Fitting a minibinder to a YlbF family regulator

The site on this target, a YlbF family regulator from a Clostridiales bacterium, posed a problem of mixed chemistry. Its helices displayed tyrosines and aliphatic side chains among amides and charged groups, so a binder had to cover nonpolar surface while providing partners for the polar atoms it shielded from water. All the structures and binding effects described here were inferred by computation, and none was observed in an experiment.

The target sequence was: MPEEKTTETAILQMAGSLGRLIREDERYAKLTAAQNAYREDEELNRLIAEYNAQQTALSAAYAEKDRDNDAIRSIDARINTLYMEITENENYKNYVEAKELFDALISEVNDEIMFNITGEYPHHCGGECSGCSGCG

The starting design, a helical minibinder of 88 residues, was: EEFREYRRLLIRIVRAAEINAPRSEDGRLAKFAKRSAKELEKASREDLLEYLANLISELEEIIDEDNPEVRSFYERFYDLYEFIRRSA

Modelled complex:
């Protein structure tokens, strides 16, 4: 790169401008609000804490040489119930939706950057590859 | 069958990552929940081993002493990967 200092400064200035535009985007605001609501939902926090505890108990039960199948079935049933309650929670649903929309924006931004570097849009390995494996 | 039980355990660990990621300050945990549990229910044994190997590799790159959630998921995924691999 001839003029390395000037090019570096221009790249960082453009990156800063991009970051400010993303910060002002409604998708970022919605994600931030949804994440705060998720973190502050006391019922959801209680459910997740028990979910985590039951997951640990399940792993320990499977690690026992003399497995207690009645205990495993009981823990398994409780985990399934907790998962249903967590995923039906409105703050959970709002977070998932907001996260998906924001991640799509970031993916599109990254694609435009790569297109302008290489001349081609990147291939997304997430919905186009049958049996996707080994994708970065 | 044993393979179905191991797949079920993997799905639960992935679900735990999905649920805990919004409470974590480490956004990298969200990457490990990209594939839905529904997709994993239909995955082959080879697909599951490949996903686990990739997840373990990503977790090894981000393990640190200050993030016990990442360490906990690494240990669970690694134990499950070895269990499935040896049980075949």
């Amino acid at each position: 790169m001839p003029e390395e200092k000037t090019t570096e400064t221009a790249i960082l200035q453009m990156a800063g401008s991009l970051g400010r535009l993303i910060r002002e985007d409604e998708r970022y605001a919605k994600l931030t609000a949804a994440q705060n609501a998720y973190r502050e939902d006391e019922e959801l926090n209680r459910l997740i804490a028990e979910y985590n505890a039951q997951q640990t108990a399940l792993s320990a039960a499977y690690a026992e040489k003399d497995r207690d199948n009645d205990a495993i079935r009981s823990i398994d049933a409780r985990i399934n119930t907790l998962y249903m309650e967590i995923t039906e929670n409105e703050n959970y649903k709002n977070y998932v939706e907001a996260k998906e929309l924001f991640d799509a924006l970031i993916s599109e931004v990254n694609d435009e950057i790569m297109f302008n570097i290489t001349g081609e849009y990147p291939h997304h390995c997430g919905g186009e590859c049958s049996g996707c494996s080994g994708c970065g | 069958e044993e393979f179905r039980e191991y797949r079920r355990l993997l799905i639960r660990i992935v679900r735990a990552a999905e649920i805990n990621a919004p409470r974590s300050e480490d956004g990298r945990l969200a990457k490990f929940a990209k594939r839905s549990a529904k997709e994993l229910e239909k995955a082959s044994r080879e697909d599951l081993l490949e996903y686990l190997a990739n997840l373990i590799s990503e977790l090894e790159e981000i393990i640190d002493e200050d993030n016990p959630e990442v360490r906990s998921f690494y240990e669970r995924f690694y134990d499950l990967y070895e269990f499935i691999r040896r049980s075949a």

The binder laid its first helix across the site. At one end, its E5 and L9 met target Y62, and its R8 and R12 formed salt bridges with target D76. Farther along, binder I19 sat among target I48, Y51, Y83 and I86, while the backbone of binder P22 and S24 hydrogen-bonded to target R39. Each mutant carried one substitution, made in the best design so far and compared with it.

With E25H, predicted binding was weaker. The glutamate, in the binder loop after the first helix, had no lasting contact with the target, and the histidine only grazed target R39. Removing a negative charge near that arginine may have cost some longer-range attraction.

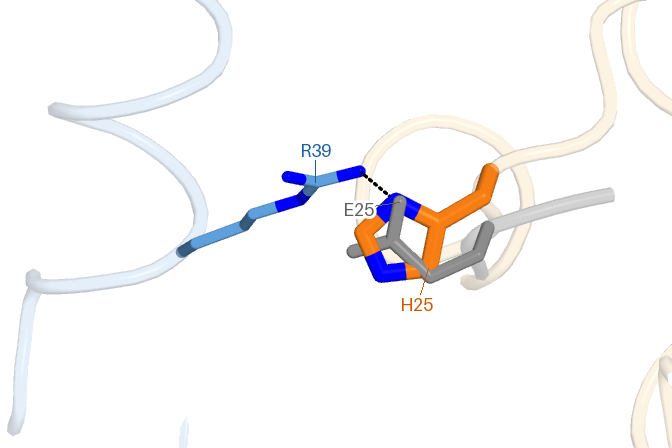
E25H beside target R39, with the old side chain in gray, the new one in orange and the target residue in blue. The close-ups each come from a single predicted structure, whose polar contacts are dashed; the text follows the consensus of the predictions, so the two can differ.

I19W was predicted to impair binding. The tryptophan kept the isoleucine's nonpolar partners and its backbone hydrogen bond to target Y38, and it also reached target Y92. However, the binder shifted, forming new polar contacts elsewhere while its N20 lost a hydrogen bond to target N52 and its R23 left target I48. The indole ring was probably too bulky to fit without displacing the helix.

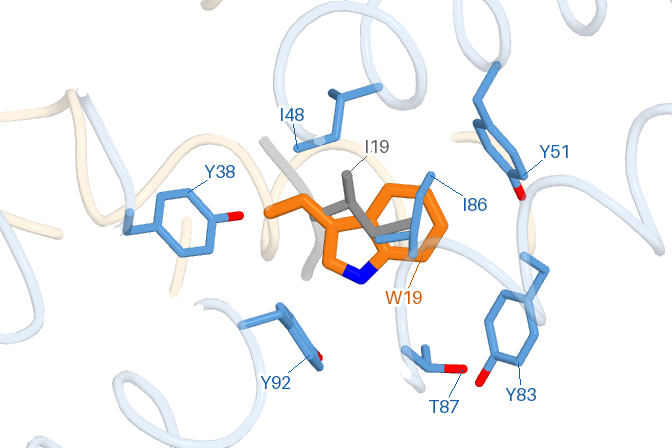
I19W among target Y38, I48, Y51, Y83, I86, T87 and Y92.

The E5Q mutant was expected to be a weaker binder. Glutamine still lay against target Y62 but lacked the glutamate's hydrogen bond to it. Since the two side chains are nearly the same size, the result suggested that the charged carboxylate, a better hydrogen-bond acceptor than an amide, mattered here.

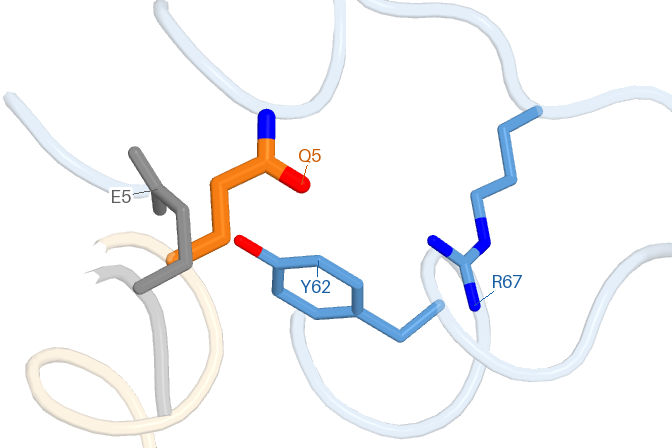
E5Q with target Y62 and R67.

E50A, in the binder's third helix, was predicted to destabilize the complex. Neither residue made sustained contact with the target, so the interface offered no explanation.

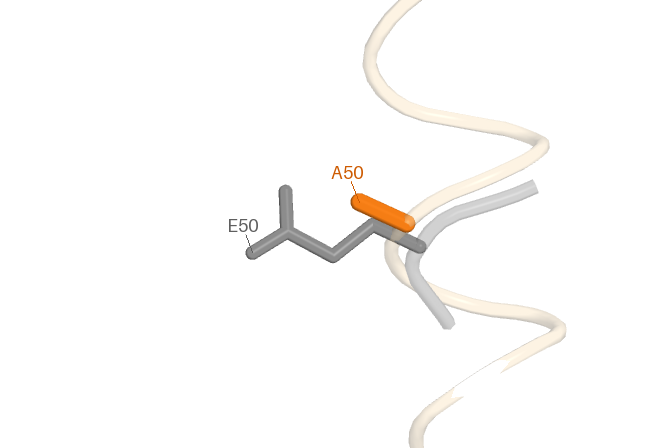
E50A, with the old binder laid onto the new pose and no target residue near enough to draw.

R12K was predicted to improve binding, and this mutant became the best design so far. Lysine preserved the salt bridge with target D76 and a backbone hydrogen bond to target Q55. It gave up the arginine's contact with target I79, settled against D76 and hydrogen-bonded to target N80. Elsewhere, binder A16 came to rest on target Q55, and binder R23 gained a hydrogen bond to target N45. A compact ammonium group may have suited this space better than a broad, flat guanidinium while supplying the same charge.

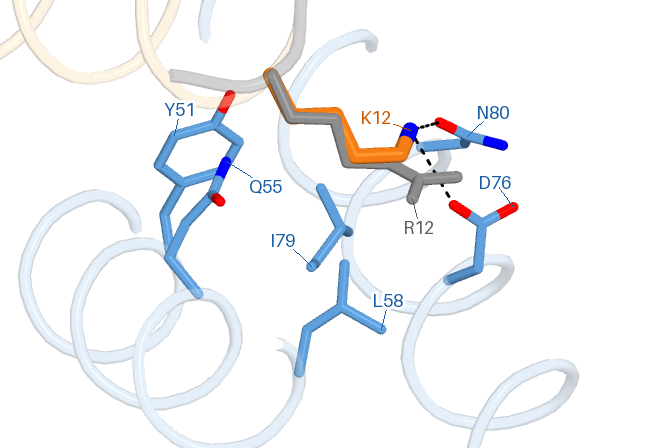
R12K among target Y51, Q55, L58, D76, I79 and N80.

Adding P22H to the K12 design left predicted binding about the same, and the proline was retained. Proline had nestled against target Y38 and Y95, with backbone hydrogen bonds to target Q35 and R39, whereas histidine lay against target Y92 and V96. Target R39 also lost its bond to the backbone of binder S24 but gained a salt bridge with binder E25. The two arrangements apparently came close to balancing.

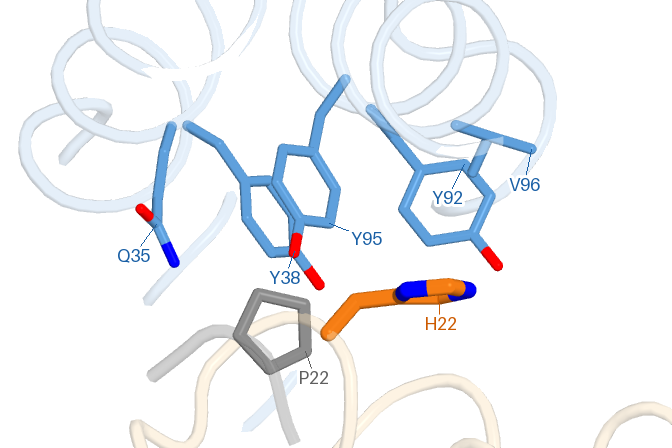
P22H with target Q35, Y38, Y92, Y95 and V96.

Predicted binding was weaker for E5D. In the best design so far, binder E5 rested on target Y62, hydrogen-bonded to it and formed a salt bridge with target R67. Aspartate kept the ring contact and the salt bridge but lost the hydrogen bond, and contacts rearranged along the helix. Charge alone seemed insufficient when the side chain was one methylene shorter.

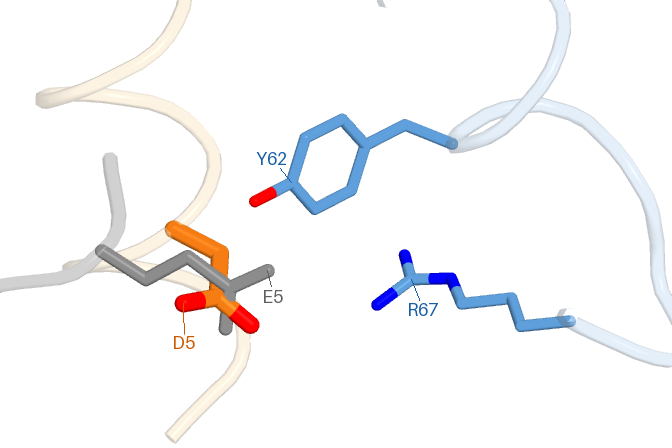
E5D with target Y62 and R67.

E5F was predicted to destabilize the complex. Phenylalanine lay against target Y62, but it could provide neither the hydrogen bond nor the salt bridge with target R67. At the other end of the interface, binder P22 and S24 lost their backbone bonds to target R39. An aromatic partner for the tyrosine apparently did not make up for these polar interactions.

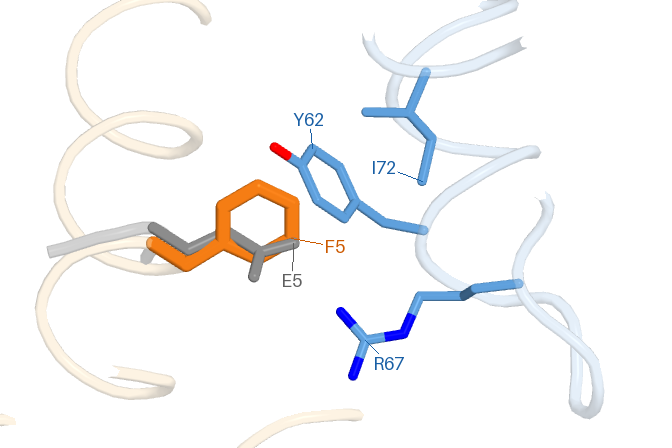
E5F with target Y62, R67 and I72.

The E18V substitution was predicted to impair binding. The glutamate had only brushed target Y83, and valine found no regular partner. Other losses appeared at a distance, including the hydrogen bonds from binder E5 to target Y62 and from binder S24 to target R39. Valine branches at its beta carbon and is a poor helix former, so it may have disturbed the helix that carried the interface.

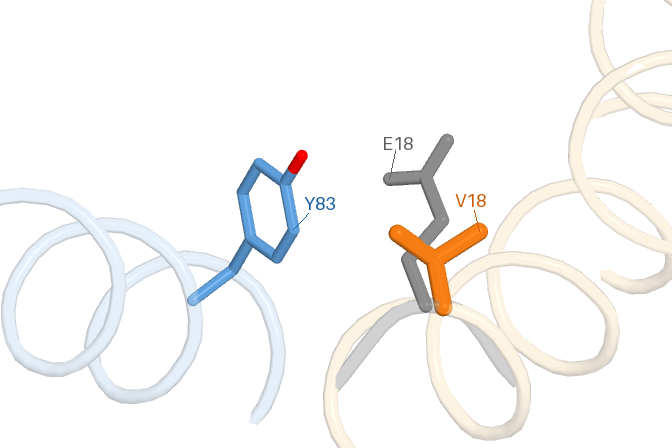
E18V beside target Y83.

With I19K, predicted binding was far weaker. The mutant could not be placed reliably on the target, so its contacts could not be interpreted. The isoleucine had been surrounded by target I48, Y51, Y83 and I86, and a lysine there would probably have had to shed water with no opposite charge to compensate.

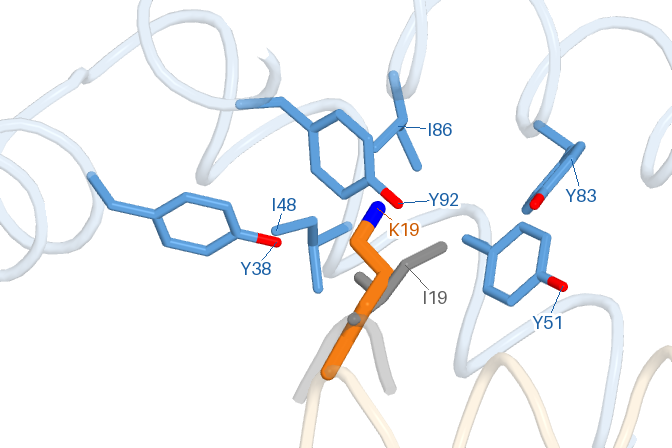
I19K laid onto the earlier design's pose, with target Y38, I48, Y51, Y83, I86 and Y92.

R23E gave a mutant expected to be a weaker binder. The arginine had lain along target Y38 and I48 and hydrogen-bonded to target N45. Glutamate stayed against Y38 and formed a salt bridge with target R39, but the backbone hydrogen bonds from binder L-shaped contacts were not all preserved: binder I19 lost its bond to target Y38, and binder P22 lost those to target Q35 and R39. The new charge pair, even with other gains nearby, seemed to be worth less than the arrangement it replaced.

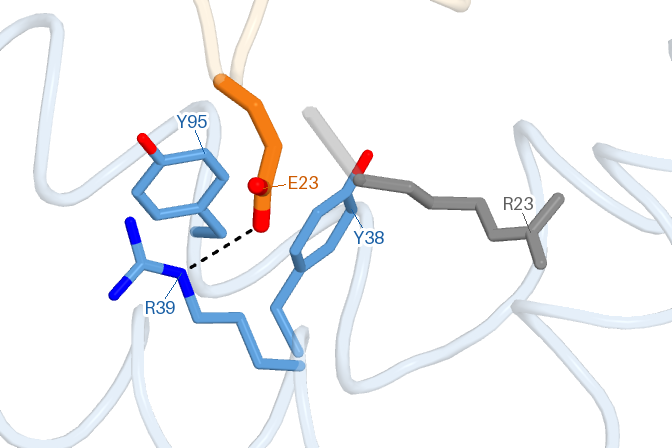
R23E with target Y38, R39 and Y95, the old binder laid onto the new pose.

E5M was predicted to impair binding. The flexible methionine maintained contact with target Y62 but lacked both the hydrogen bond to it and the salt bridge with target R67. Binder R76, in the fourth helix, also lost a hydrogen bond to target Q55. Length without a carboxylate appeared inadequate at this position.

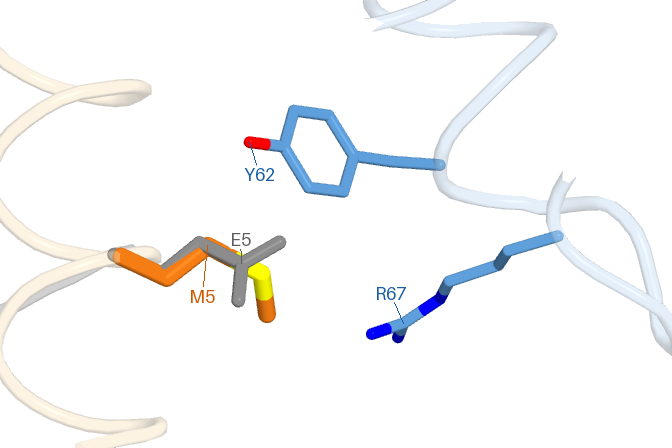
E5M with target Y62 and R67.

For I13M, predicted binding was weaker. Both side chains made only glancing contact with target Q55, so the local contacts explained little. Binder R23 moved off target Y38 and binder R76 lost its bond to Q55, which suggested an indirect effect on how the binder sat.

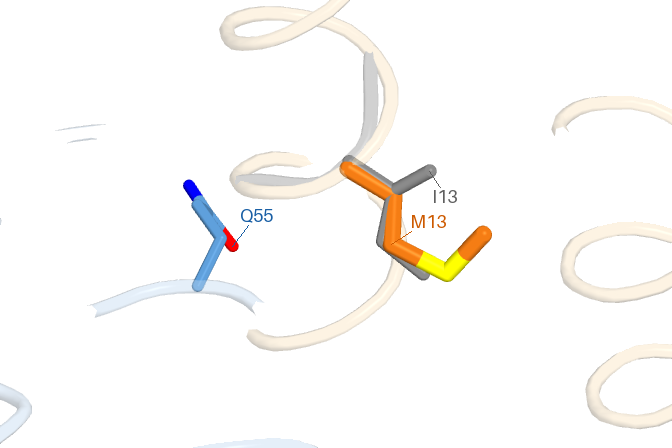
I13M beside target Q55.

I13N was predicted to destabilize the complex severely, and no dependable bound arrangement emerged. The isoleucine's marginal contact with target Q55 could hardly account for so large an effect. Taken with the methionine result, this hinted that I13 supported the binder's own fold, a role that another nonpolar residue might partly fill and a small polar one would not.

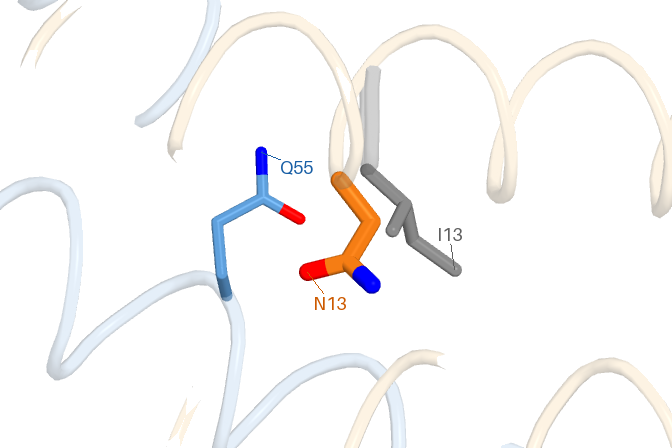
I13N beside target Q55.

The R8H mutant was expected to be a weaker binder. In the K12 design, binder R8 only skimmed target D76, and histidine formed a hydrogen bond to it. However, binder E5 lost its hydrogen bond to target Y62, and the contacts around target Q55 reorganized. Histidine is mostly uncharged at neutral pH, so a loss of attraction to the aspartate may also have outweighed the new bond.

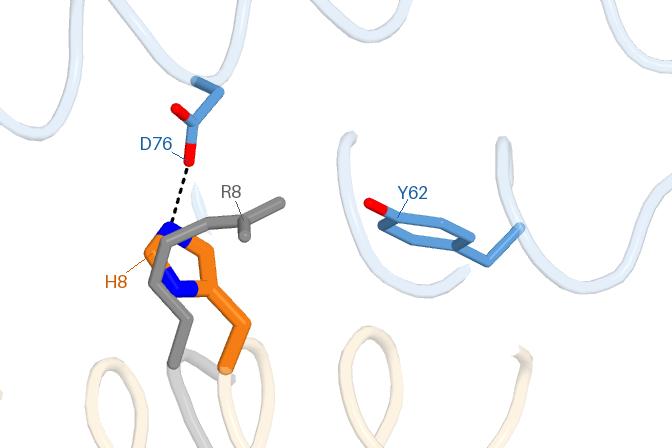
R8H with target Y62 and D76.

E5V was predicted to destabilize the complex. Valine touched target Y62 but made neither of the glutamate's polar interactions, and new salt bridges from binder E2 to target R67 and from binder E25 to target R39 did not appear to compensate. Alongside glutamine, aspartate, phenylalanine and methionine, it suggested that position 5 needed both the charge and the reach of glutamate.

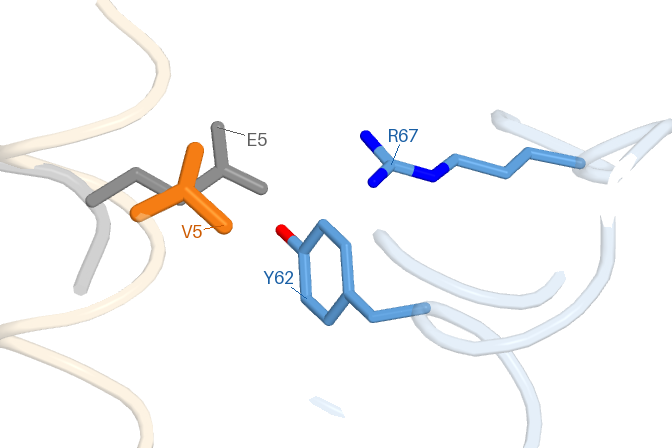
E5V with target Y62 and R67.

With I19L, predicted binding was far stronger, and this mutant, which also carried K12, became the best design so far. Leucine retained the backbone hydrogen bond to target Y38 and the contacts with target I48, Y51, Y83 and I86, and it extended to target Y92. Tryptophan had reached Y92 too, so that contact alone could not explain the gain. More likely, moving the branch one carbon outward let a side chain of unchanged volume fit the pocket better.

The effects spread along the interface. Binder I13 replaced A16 against target Q55, binder F83 met target Y62, and the backbone hydrogen bond of binder K12 moved from target Q55 to Y51. Binder E5 lost its hydrogen bond to Y62, which was evidently dispensable in this arrangement.

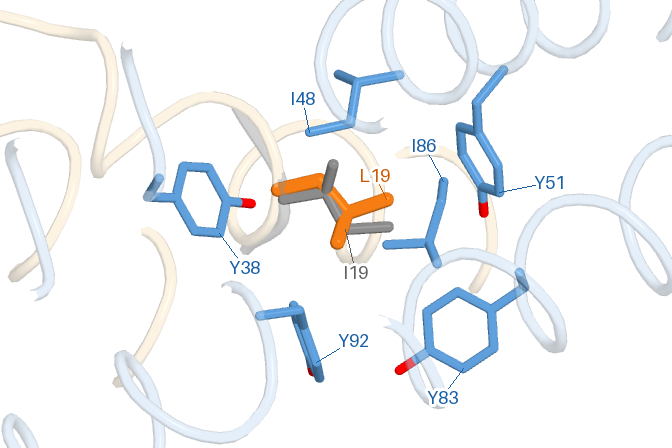
I19L among target Y38, I48, Y51, Y83, I86 and Y92.

K12R, which restored the original arginine in the L19 design, was predicted to impair binding greatly. Both residues made the salt bridge with target D76, the backbone bond to target Y51 and a contact with target I79. Arginine lost the lysine's contact with target L58 and gained a hydrogen bond to target N80, a modest exchange that did not explain the size of the effect. Lysine had now been favored in both backgrounds, whichever residue bonded to N80, so side-chain shape was a likelier cause than that bond.

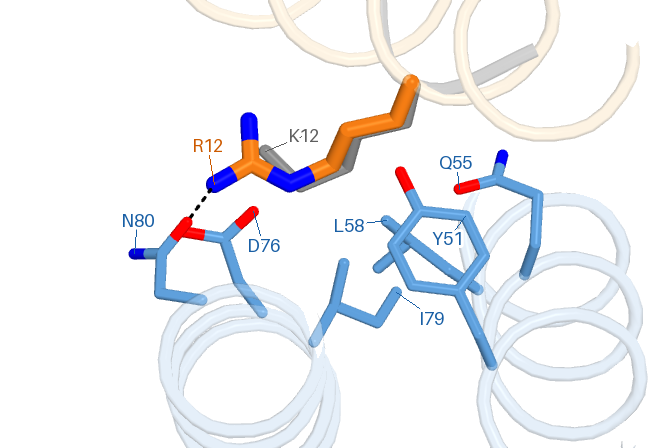
K12R among target Y51, Q55, L58, D76, I79 and N80.

E41D, in the binder's second helix, made no appreciable difference to predicted binding and was not carried forward. Neither acid engaged the target in a sustained way. Binder K12 lost contact with target L58, which suggested that this contact counted for little by itself.

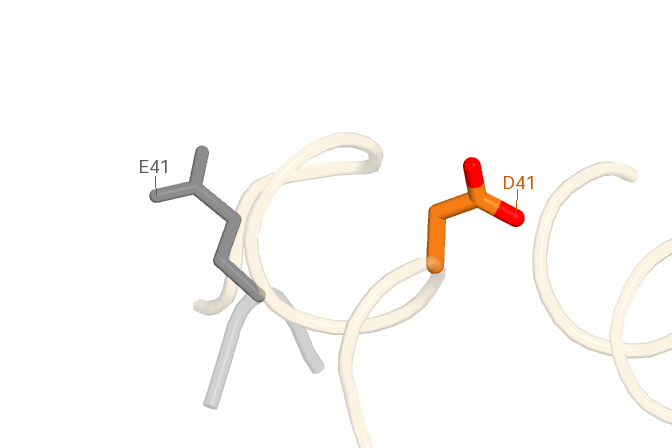
E41D, with the old binder laid onto the new pose and no target residue near enough to draw.

The best design overall combined R12K and I19L, and it was expected to be a far stronger binder than the starting design, with a confidently modelled interface.

Its sequence was: EEFREYRRLLIKIVRAAELNAPRSEDGRLAKFAKRSAKELEKASREDLLEYLANLISELEEIIDEDNPEVRSFYERFYDLYEFIRRSA

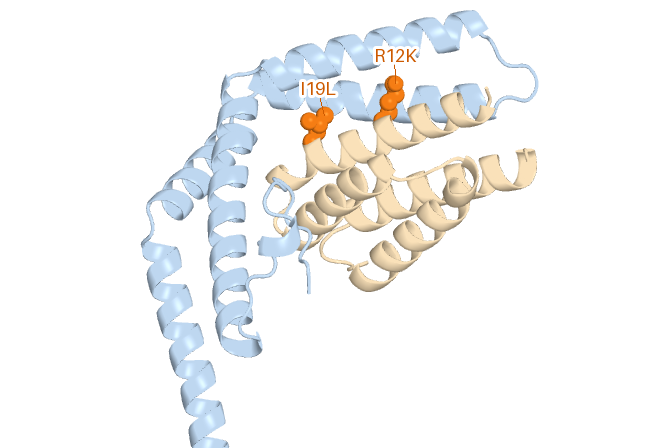
The whole final complex, with the target in pale blue, the binder in pale orange and the side chains changed by R12K and I19L as orange spheres.

Taken together, the predictions favored a binder whose first helix carried most of the interface, supported by R76 and F83 from its fourth helix. They favored leucine at binder position 19, in the pocket formed by target I48, Y51, Y83, I86 and Y92; lysine at position 12, pairing with target D76; and glutamate at position 5, lying against target Y62 and pairing with target R67. Isoleucine at binder position 13, arginines at 8 and 23, and glutamates at 18 and 25 all fared better than the replacements tried, while position 22 accepted either proline or histidine. Binder L9, R15, A16 and N20 also contacted the target, but their preferences were not tested. The changes to avoid most, according to the predictions, were a positive charge at 19, a small polar residue at 13 and arginine at 12 alongside L19, followed by a bulky ring at 19 and a shorter or uncharged side chain at 5.